The target was a putative pyridoxamine 5'-phosphate oxidase domain from Betaproteobacteria: MIAASRPPTPAPLEQPSPPLLTPAHLAMMDGGVSVIASSCGPDLTPSVMRAVGSLVQAQGRHITVYVCRSQAAQLLGDVARSGRLAVVFSQPSSHKTVQLKTRGARLREAREDDAPALQRYLRGMERELTQIGFGPRYARAMLAHRLDDVVAIEFEPELAFDQTPGSKAGQPIAGTP

The starting design was a 75-residue minibinder: SILARLTLLLQALAKMIKDPEDAEEARKAFKEAALAYIFIGDLTEEEYKEKVKKAKKVFKKLMKKHKPDDFEDDD

Predicted structure:
């Protein structure tokens, strides 16, 4: 009975096509990296929130982003209703950027065994923000949370886009280090 | 991108600033910049530059007013 109430059978995309993400993308996403998640409601009003953590597994085929429930109610409601998620990973020091999209995102409460991933993420962001001139207080303020306020958004990326700005020749010095 | 870096900094300011009106200004600027960044493919070059300019203006104003770590290695 339960299985029969799931009318959309996913298209068979289990073919092992080339990974959506290169080793360079995976290395960037495993380091200190800014993560912003978004979704939308049925009226297409967008929702957005910064994640307080991320975890990349299975060579990028399984990804968890962590958000605070107290800050992300609209985003979490939109994901629960639709499964739709867009996530942008951006390395602060290099501006390397990857956007991932899915329609199959799922929610769960964070557990104690998520804490190592959250702590690893914080340390990576401390290092990245230090490289661009901001002490560890910025990362700690931005990523502060209680574990009981954290929701894990789990997904398998369906689309990936490299959105790193620009040019192989001389990057613009934007006037901000 | 510059916009992505500004989303980080605006949200950090929103958490560090004690004045609730200024913290809310930072939060609103973060949200606008973050939405622009998520949908960057839908922006013209001019719209992108305007989003960056707007976010940078709020950031510079609030950093100057509150100065949380502004001078650590400037000189």
């Amino acid at each position: 009975m339960i299985a029969a109430s799931r009318p959309p059978t996913p298209a068979p995309l289990e073919q092992p096509s080339p990974p959506l993400l290169t080793p360079a993308h995976l290395a960037m996403m495993d380091g200190g990296v800014s993560v912003i998640a978004s979704s939308c409601g049925p009226d297409l009003t967008p929702s957005v929130m910064r994640a307080v953590g991320s975890l990349v597994q299975a060579q990028g085929r399984h990804i968890t982003v962590y958000v605070c429930r107290s800050q992300a109610a609209q985003l979490l409601g939109d994901v629960a209703r639709s499964g739709r998620l867009a996530v942008v990973f951006s390395q602060p020091s290099s501006h390397k950027t990857v956007q991932l999209k899915t329609r199959g995102a799922r929610l769960r409460e964070a557990r104690e065994d998520d804490a190592p991933a959250l702590q690893r993420y914080l340390r990576g962001m401390e290092r990245e923000l230090t490289q661009i001139g901001f002490g560890p207080r910025y990362a700690r303020a931005m990523l502060a949370h209680r574990l009981d306020d954290v929701v894990a958004i789990e997904f398998e990326p369906e689309l990936a886009f490299d959105q790193t700005p620009g040019s192989k020749a001389g990057q613009p010095i934007a006037g901000t280090p | 991108s510059i916009l992505a870096r500004l989303t980080l900094l605006l949200q950090a300011l929103a958490k560090m600033i004690k004045d609730p009106e200024d913290a809310e200004e930072a939060r609103k600027a973060f949200k606008e910049a973050a939405l622009a960044y998520i949908f960057i493919g839908d922006l013209t070059e001019e719209e992108y530059k305007e989003k960056v300019k707007k976010a940078k203006k709020v950031f510079k104003k609030l950093m100057k007013k509150h100065k949380p770590d502004d001078f650590e290695d400037d000189d």

The site joined a strand surface of the target, including I36, V48, R50 and V88, to a helical flank carrying M125, Y138 and M142. The binder's first helix lay mainly against R50 and the flank, and its second against the strands.

All structures and binding changes here were computed, and none was confirmed by measurement. Each step made swaps in the parent, the best design up to that point.

## Step 1: positions 4 and 8

The swaps were A to V at position 4, which grazed target S90, and L to E at position 8, which sat among target S34, R50, P92, M125 and M142. Relative to the parent, predicted affinity was sharply lowered. V4 packed on S90, while E8 hydrogen-bonded to S34 but lost P92 and M125. Burying a charge in this largely nonpolar pocket was the likelier cost, though neither swap was tried alone.

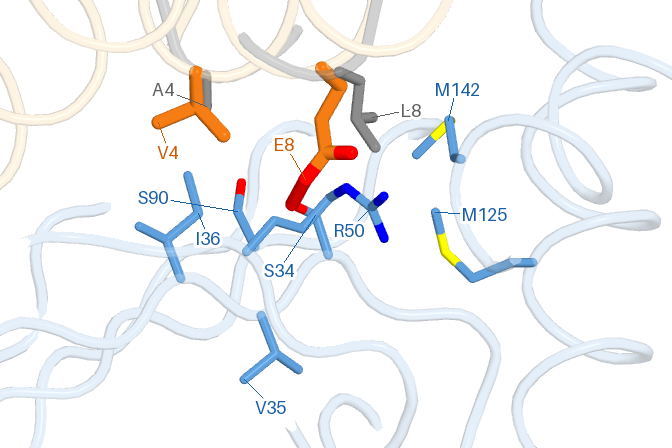
A to V at position 4 and L to E at position 8 near target S34, R50, S90 and M142, with old side chains gray, new ones orange and target residues blue. Throughout, dashed lines are the polar contacts of just the one model drawn; the discussion ignores those that don't recur across predictions.

## Step 2: positions 2 and 30

I to F at position 2, which brushed target H95, came with F to E at position 30, which lay against target R50. The variant came out far behind in predicted affinity. F2 still only brushed H95, and E30 formed a salt bridge with R50. That charge pair may have been a poor substitute for an aromatic ring against arginine.

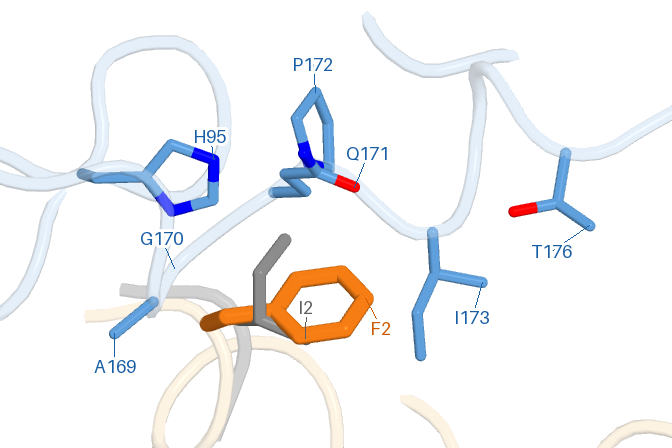
I to F at position 2, with target H95 and nearby Q171, P172 and I173.

## Step 3: positions 30 and 35

F to W at position 30, beside target R50, accompanied L to F at position 35, which covered target P46 and V48. Together they compromised predicted affinity. W30 added target M49, but F35 lost V48, and binder R5 lost its hydrogen bond to the target P92 backbone. Either larger ring could have disturbed the fit.

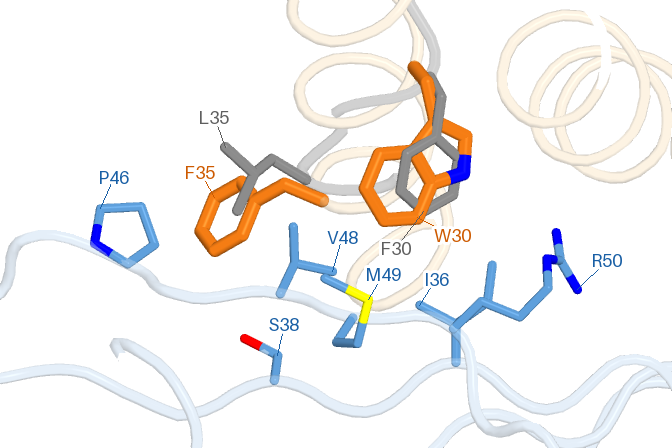
F to W at position 30 and L to F at position 35, with target P46, V48, M49 and R50.

## Step 4: positions 9 and 39

The swaps were L to E at position 9 and F to L at position 39, which rested on target F134 and P46 respectively. The target was then expected to be bound less well. E9 stayed against F134, while L39 made no steady contact. A carboxylate facing a nonpolar ring and the lost packing were both plausible costs.

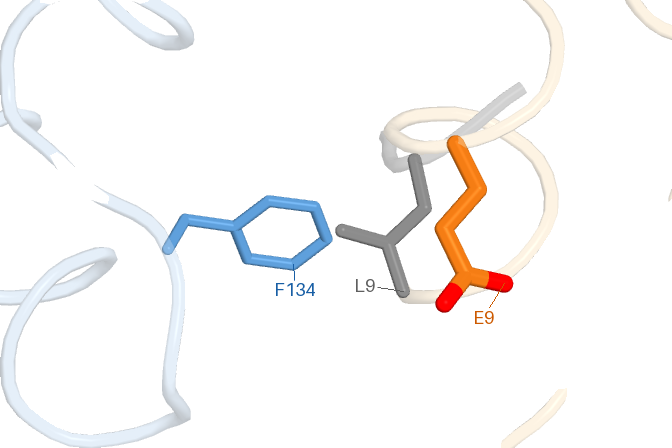
L to E at position 9, with target F134.

## Step 5: positions 11 and 35

Q to E at position 11, which hydrogen-bonded to target R50, came with L to A at position 35, over target P46 and V48. Prediction placed the pair far below the parent. E11 gained a salt bridge with R50 and reached target M142, but A35 hardly reached V48 and the binder shifted. Losing the leucine may have unseated the second helix.

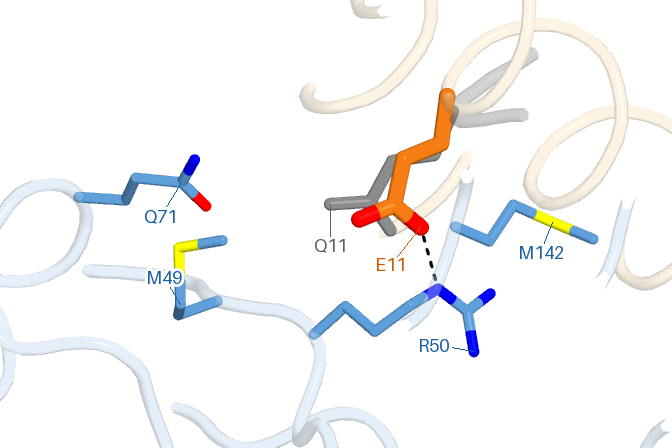
Q to E at position 11, with target R50 and M142.

## Step 6: position 11

The single swap was Q to D at position 11, again replacing the hydrogen-bond partner of target R50. Predicted affinity was raised, and this became the parent. D11 formed a salt bridge with R50 and packed on target M142, while binder L8 gained target L129. A short acid apparently suited the arginine. E11 had made the same contacts, so step 5 probably suffered from A35 or from glutamate's extra length.

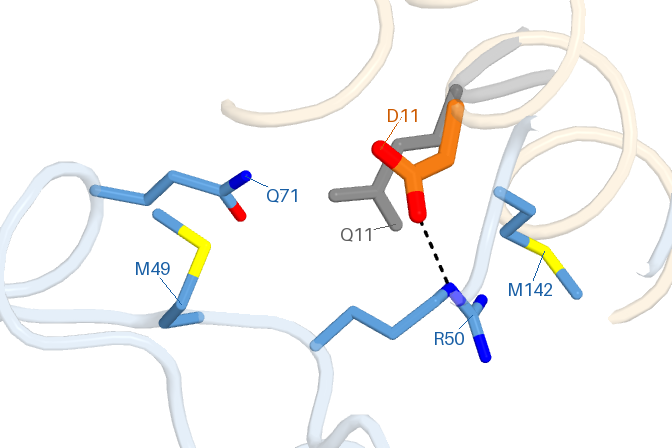
Q to D at position 11, with target R50 and M142.

## Step 7: position 35

L to W at position 35 replaced the leucine on target P46 and V48. This variant came out behind the parent in computed affinity. W35 kept both partners, so the contacts did not explain the drop.

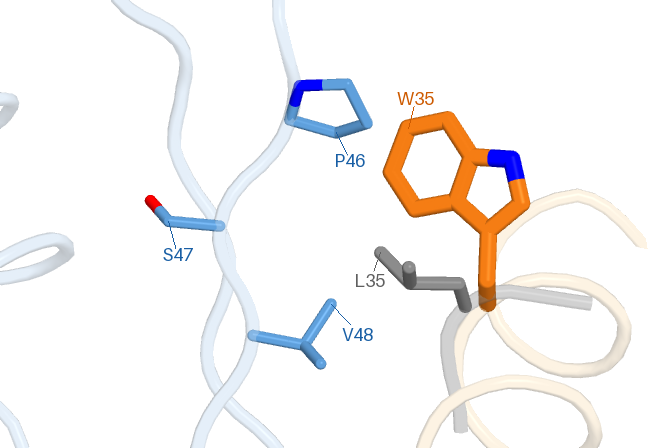
L to W at position 35, with target P46, S47 and V48.

## Step 8: positions 8 and 15

L to F at position 8, in the pocket between target R50, P92 and the flank, accompanied K to L at position 15, on target A141. These left predicted affinity badly compromised. F8 kept target M125, L129 and M142 but lost R50 and P92. L15 moved to M142, and binder M16 lost target R137 and A141. The rigid ring may have displaced the helix, although L15 could have contributed.

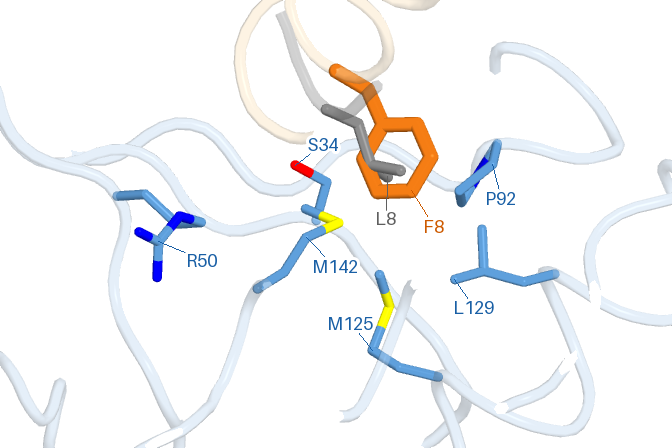
L to F at position 8, with target R50, P92, M125, L129 and M142.

## Step 9: positions 35 and 68

L to F at position 35, over target P46 and V48, came with P to M at position 68, which skimmed target Y138. Binding was predicted to be weaker than the parent's. The M68 backbone hydrogen-bonded to Y138, but F35 again lost V48, as did binder K31. With steps 3 and 7, this suggested that aromatics fitted position 35 poorly.

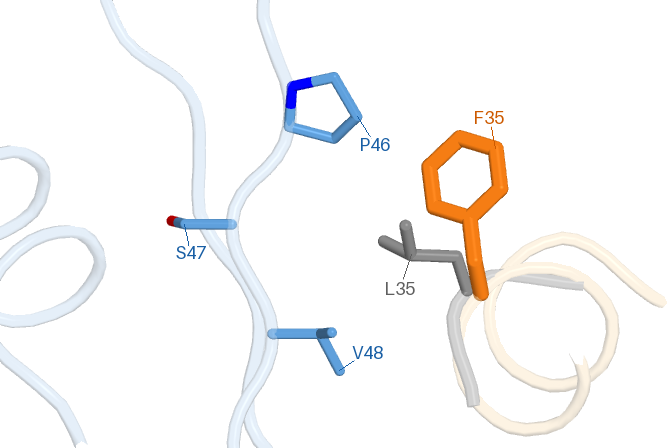
L to F at position 35, with target P46, S47 and V48.

## Step 10: positions 4 and 7

The swaps were A to V at position 4, near target S90, and T to S at position 7, lightly touching target I36 and R50. Prediction put the pair above the parent, and both were carried forward. V4 packed on S90, S7 remained a light contact, and binder Y37 traded its hydrogen bond to target T97 for the target Q163 backbone. Valine may have filled a small gap, though the credit could not be divided. Its presence here further implicated E8 in step 1.

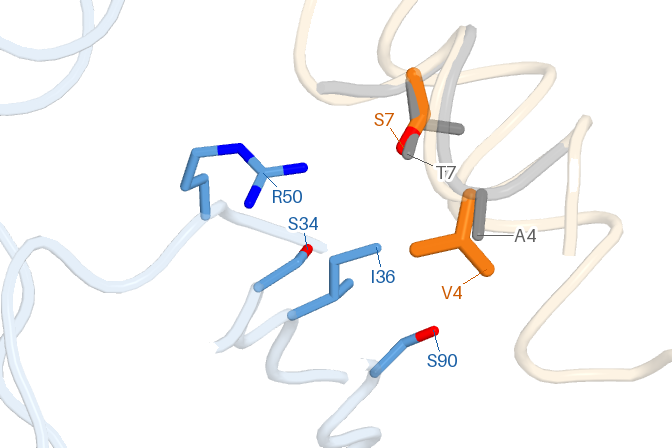
A to V at position 4 and T to S at position 7, with target I36, R50 and S90.

## Step 11: positions 12 and 72

A to M at position 12, on target Y138, accompanied E to D at position 72, at the edge of target R137. Predicted affinity was essentially unchanged, and the parent stayed. M12 additionally reached target F134 and M142, while D72 made no steady contact. Binder R5 lost hydrogen bonds to target P92 and H95, perhaps cancelling the added packing.

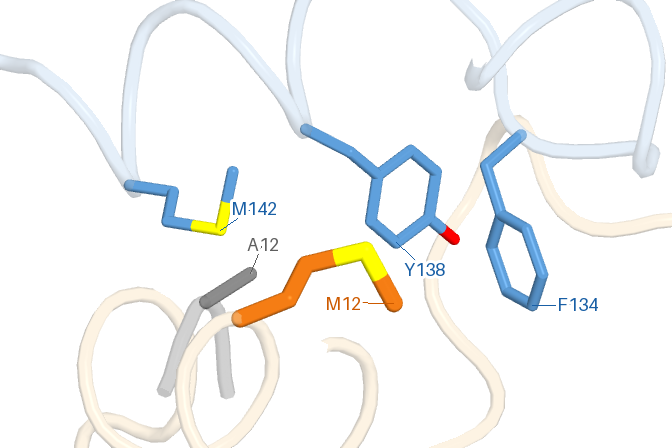
A to M at position 12, with target F134, Y138 and M142.

## Step 12: position 16

M to W at position 16 replaced a side chain spanning target R137, Y138 and A141. Its modelled affinity came out far behind the parent's. W16 kept only A141. Flexible methionine probably followed this helical surface in a way the broad indole could not.

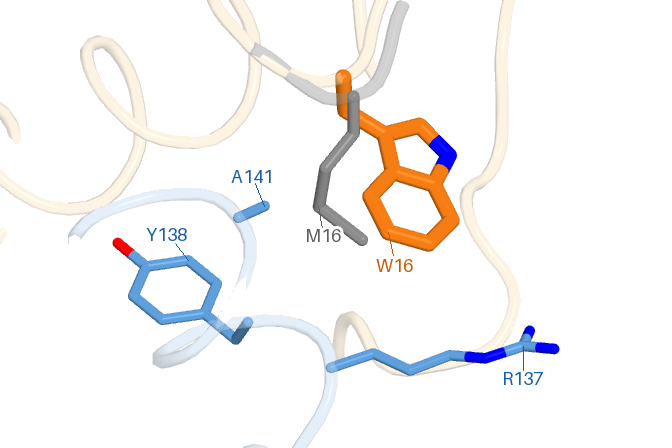
M to W at position 16, with target R137, Y138 and A141.

## Step 13: position 73

D to A at position 73 changed a tail residue with no steady target contact. Predicted affinity was about conserved, and the parent was kept. A73 was equally detached, so this charge seemed to matter little.

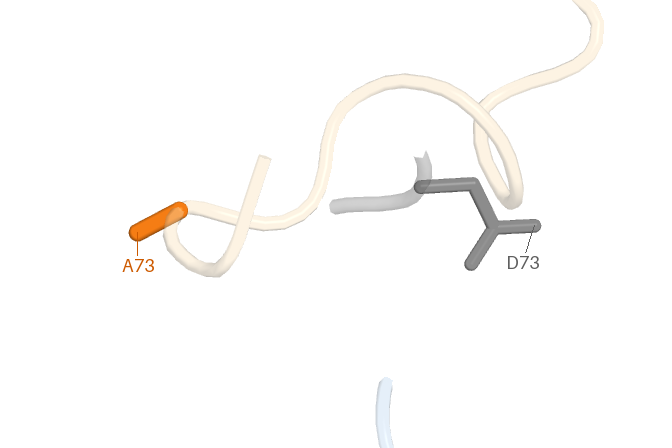
D to A at position 73, with the old binder laid onto the new pose and no target residue close enough to draw.

## Step 14: positions 11 and 30

D to N at position 11 and F to H at position 30 altered the salt bridge and the ring that met target R50. The target was expected to be held less tightly afterward. N11 lost the bridge and target M142, and H30 scarcely touched R50. Weakening the arginine's enclosure was the likely cause, with each swap's share unknown.

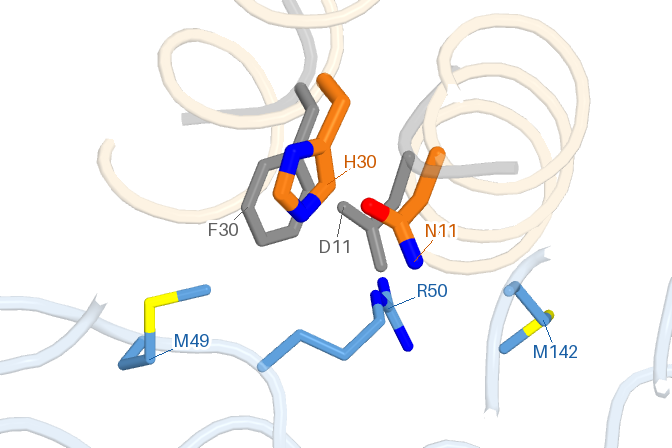
D to N at position 11 and F to H at position 30, with target M49, R50 and M142.

## Step 15: position 34

A to L at position 34 enlarged a residue resting on target I36. Its predicted affinity fell below the parent's. L34 added target V48 and M49, but binder L8 lost target L129 and binder D11 lost its packing on target R50. The bulk probably pushed the first helix out of its seat.

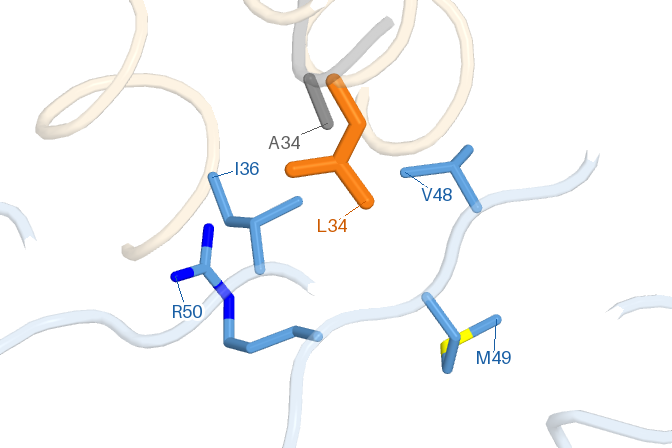
A to L at position 34, with target I36, V48, M49 and R50.

## Step 16: positions 15 and 39

K to S at position 15, which touched target A141 and hydrogen-bonded to the target M142 backbone, came with F to A at position 39, on target P46. Predicted affinity was raised, and both swaps were kept. S15 packed on A141 and M142, A39 made no steady contact, and binder Y37 gained another hydrogen bond to target Q163. Smaller side chains may have let the helices settle, though neither was tested alone. The ring at position 39 looked dispensable, making E9 the stronger suspect in step 4.

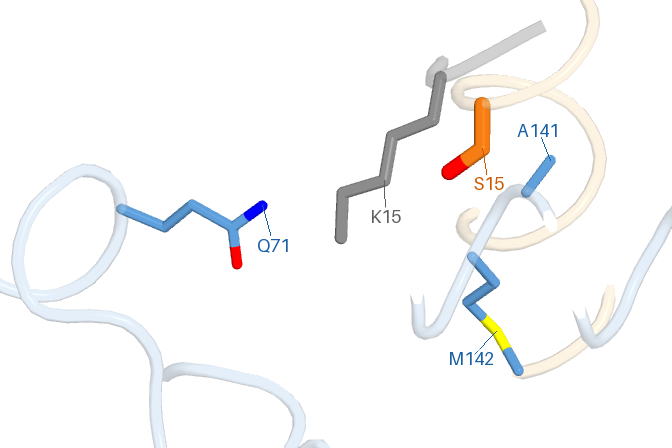
K to S at position 15, with target Q71, A141 and M142.

## The resulting design

The best design carried V4, S7, D11, S15 and A39. It was predicted to bind far better than the start, with a confidently modelled interface.

Its sequence was: SILVRLSLLLDALASMIKDPEDAEEARKAFKEAALAYIAIGDLTEEEYKEKVKKAKKVFKKLMKKHKPDDFEDDD

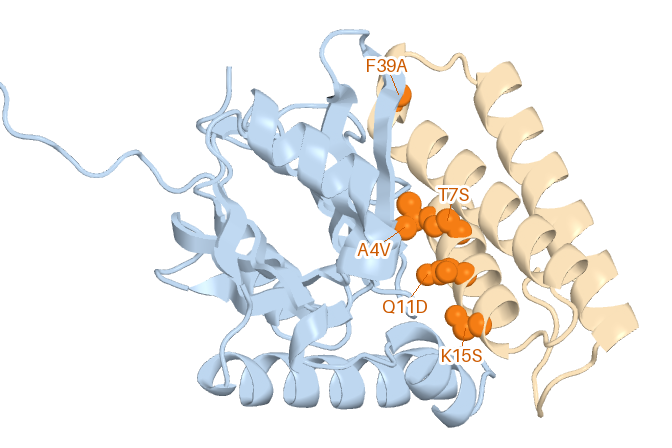
The whole final complex, with the target pale blue, the binder pale orange and side chains that differ from the start as orange spheres.

## What the target wants

The predictions favored leucine at binder position 8, in the pocket by target P92, M125, L129 and M142, and a pairing of binder D11 and F30 around target R50. On the flank they favored binder L9 against target F134 and a flexible M16 along target Y138. On the strands they favored a small A34 over target I36 and a medium aliphatic L35 over target P46 and V48. Valine at position 4 and small residues at 7, 15 and 39 were favored as pairs. Binder R5, Y37 and I38 supplied packing and hydrogen bonds but were never varied.

The clearest swaps to avoid were tryptophan at 16 or 35 and leucine at 34. Acids at 8, 9 or 30, phenylalanine at 8 and alanine at 35 also looked unfavorable, though only in paired swaps. Extra contacts from a larger side chain often came at the expense of existing ones, and the predictions generally favored a close fit over added bulk.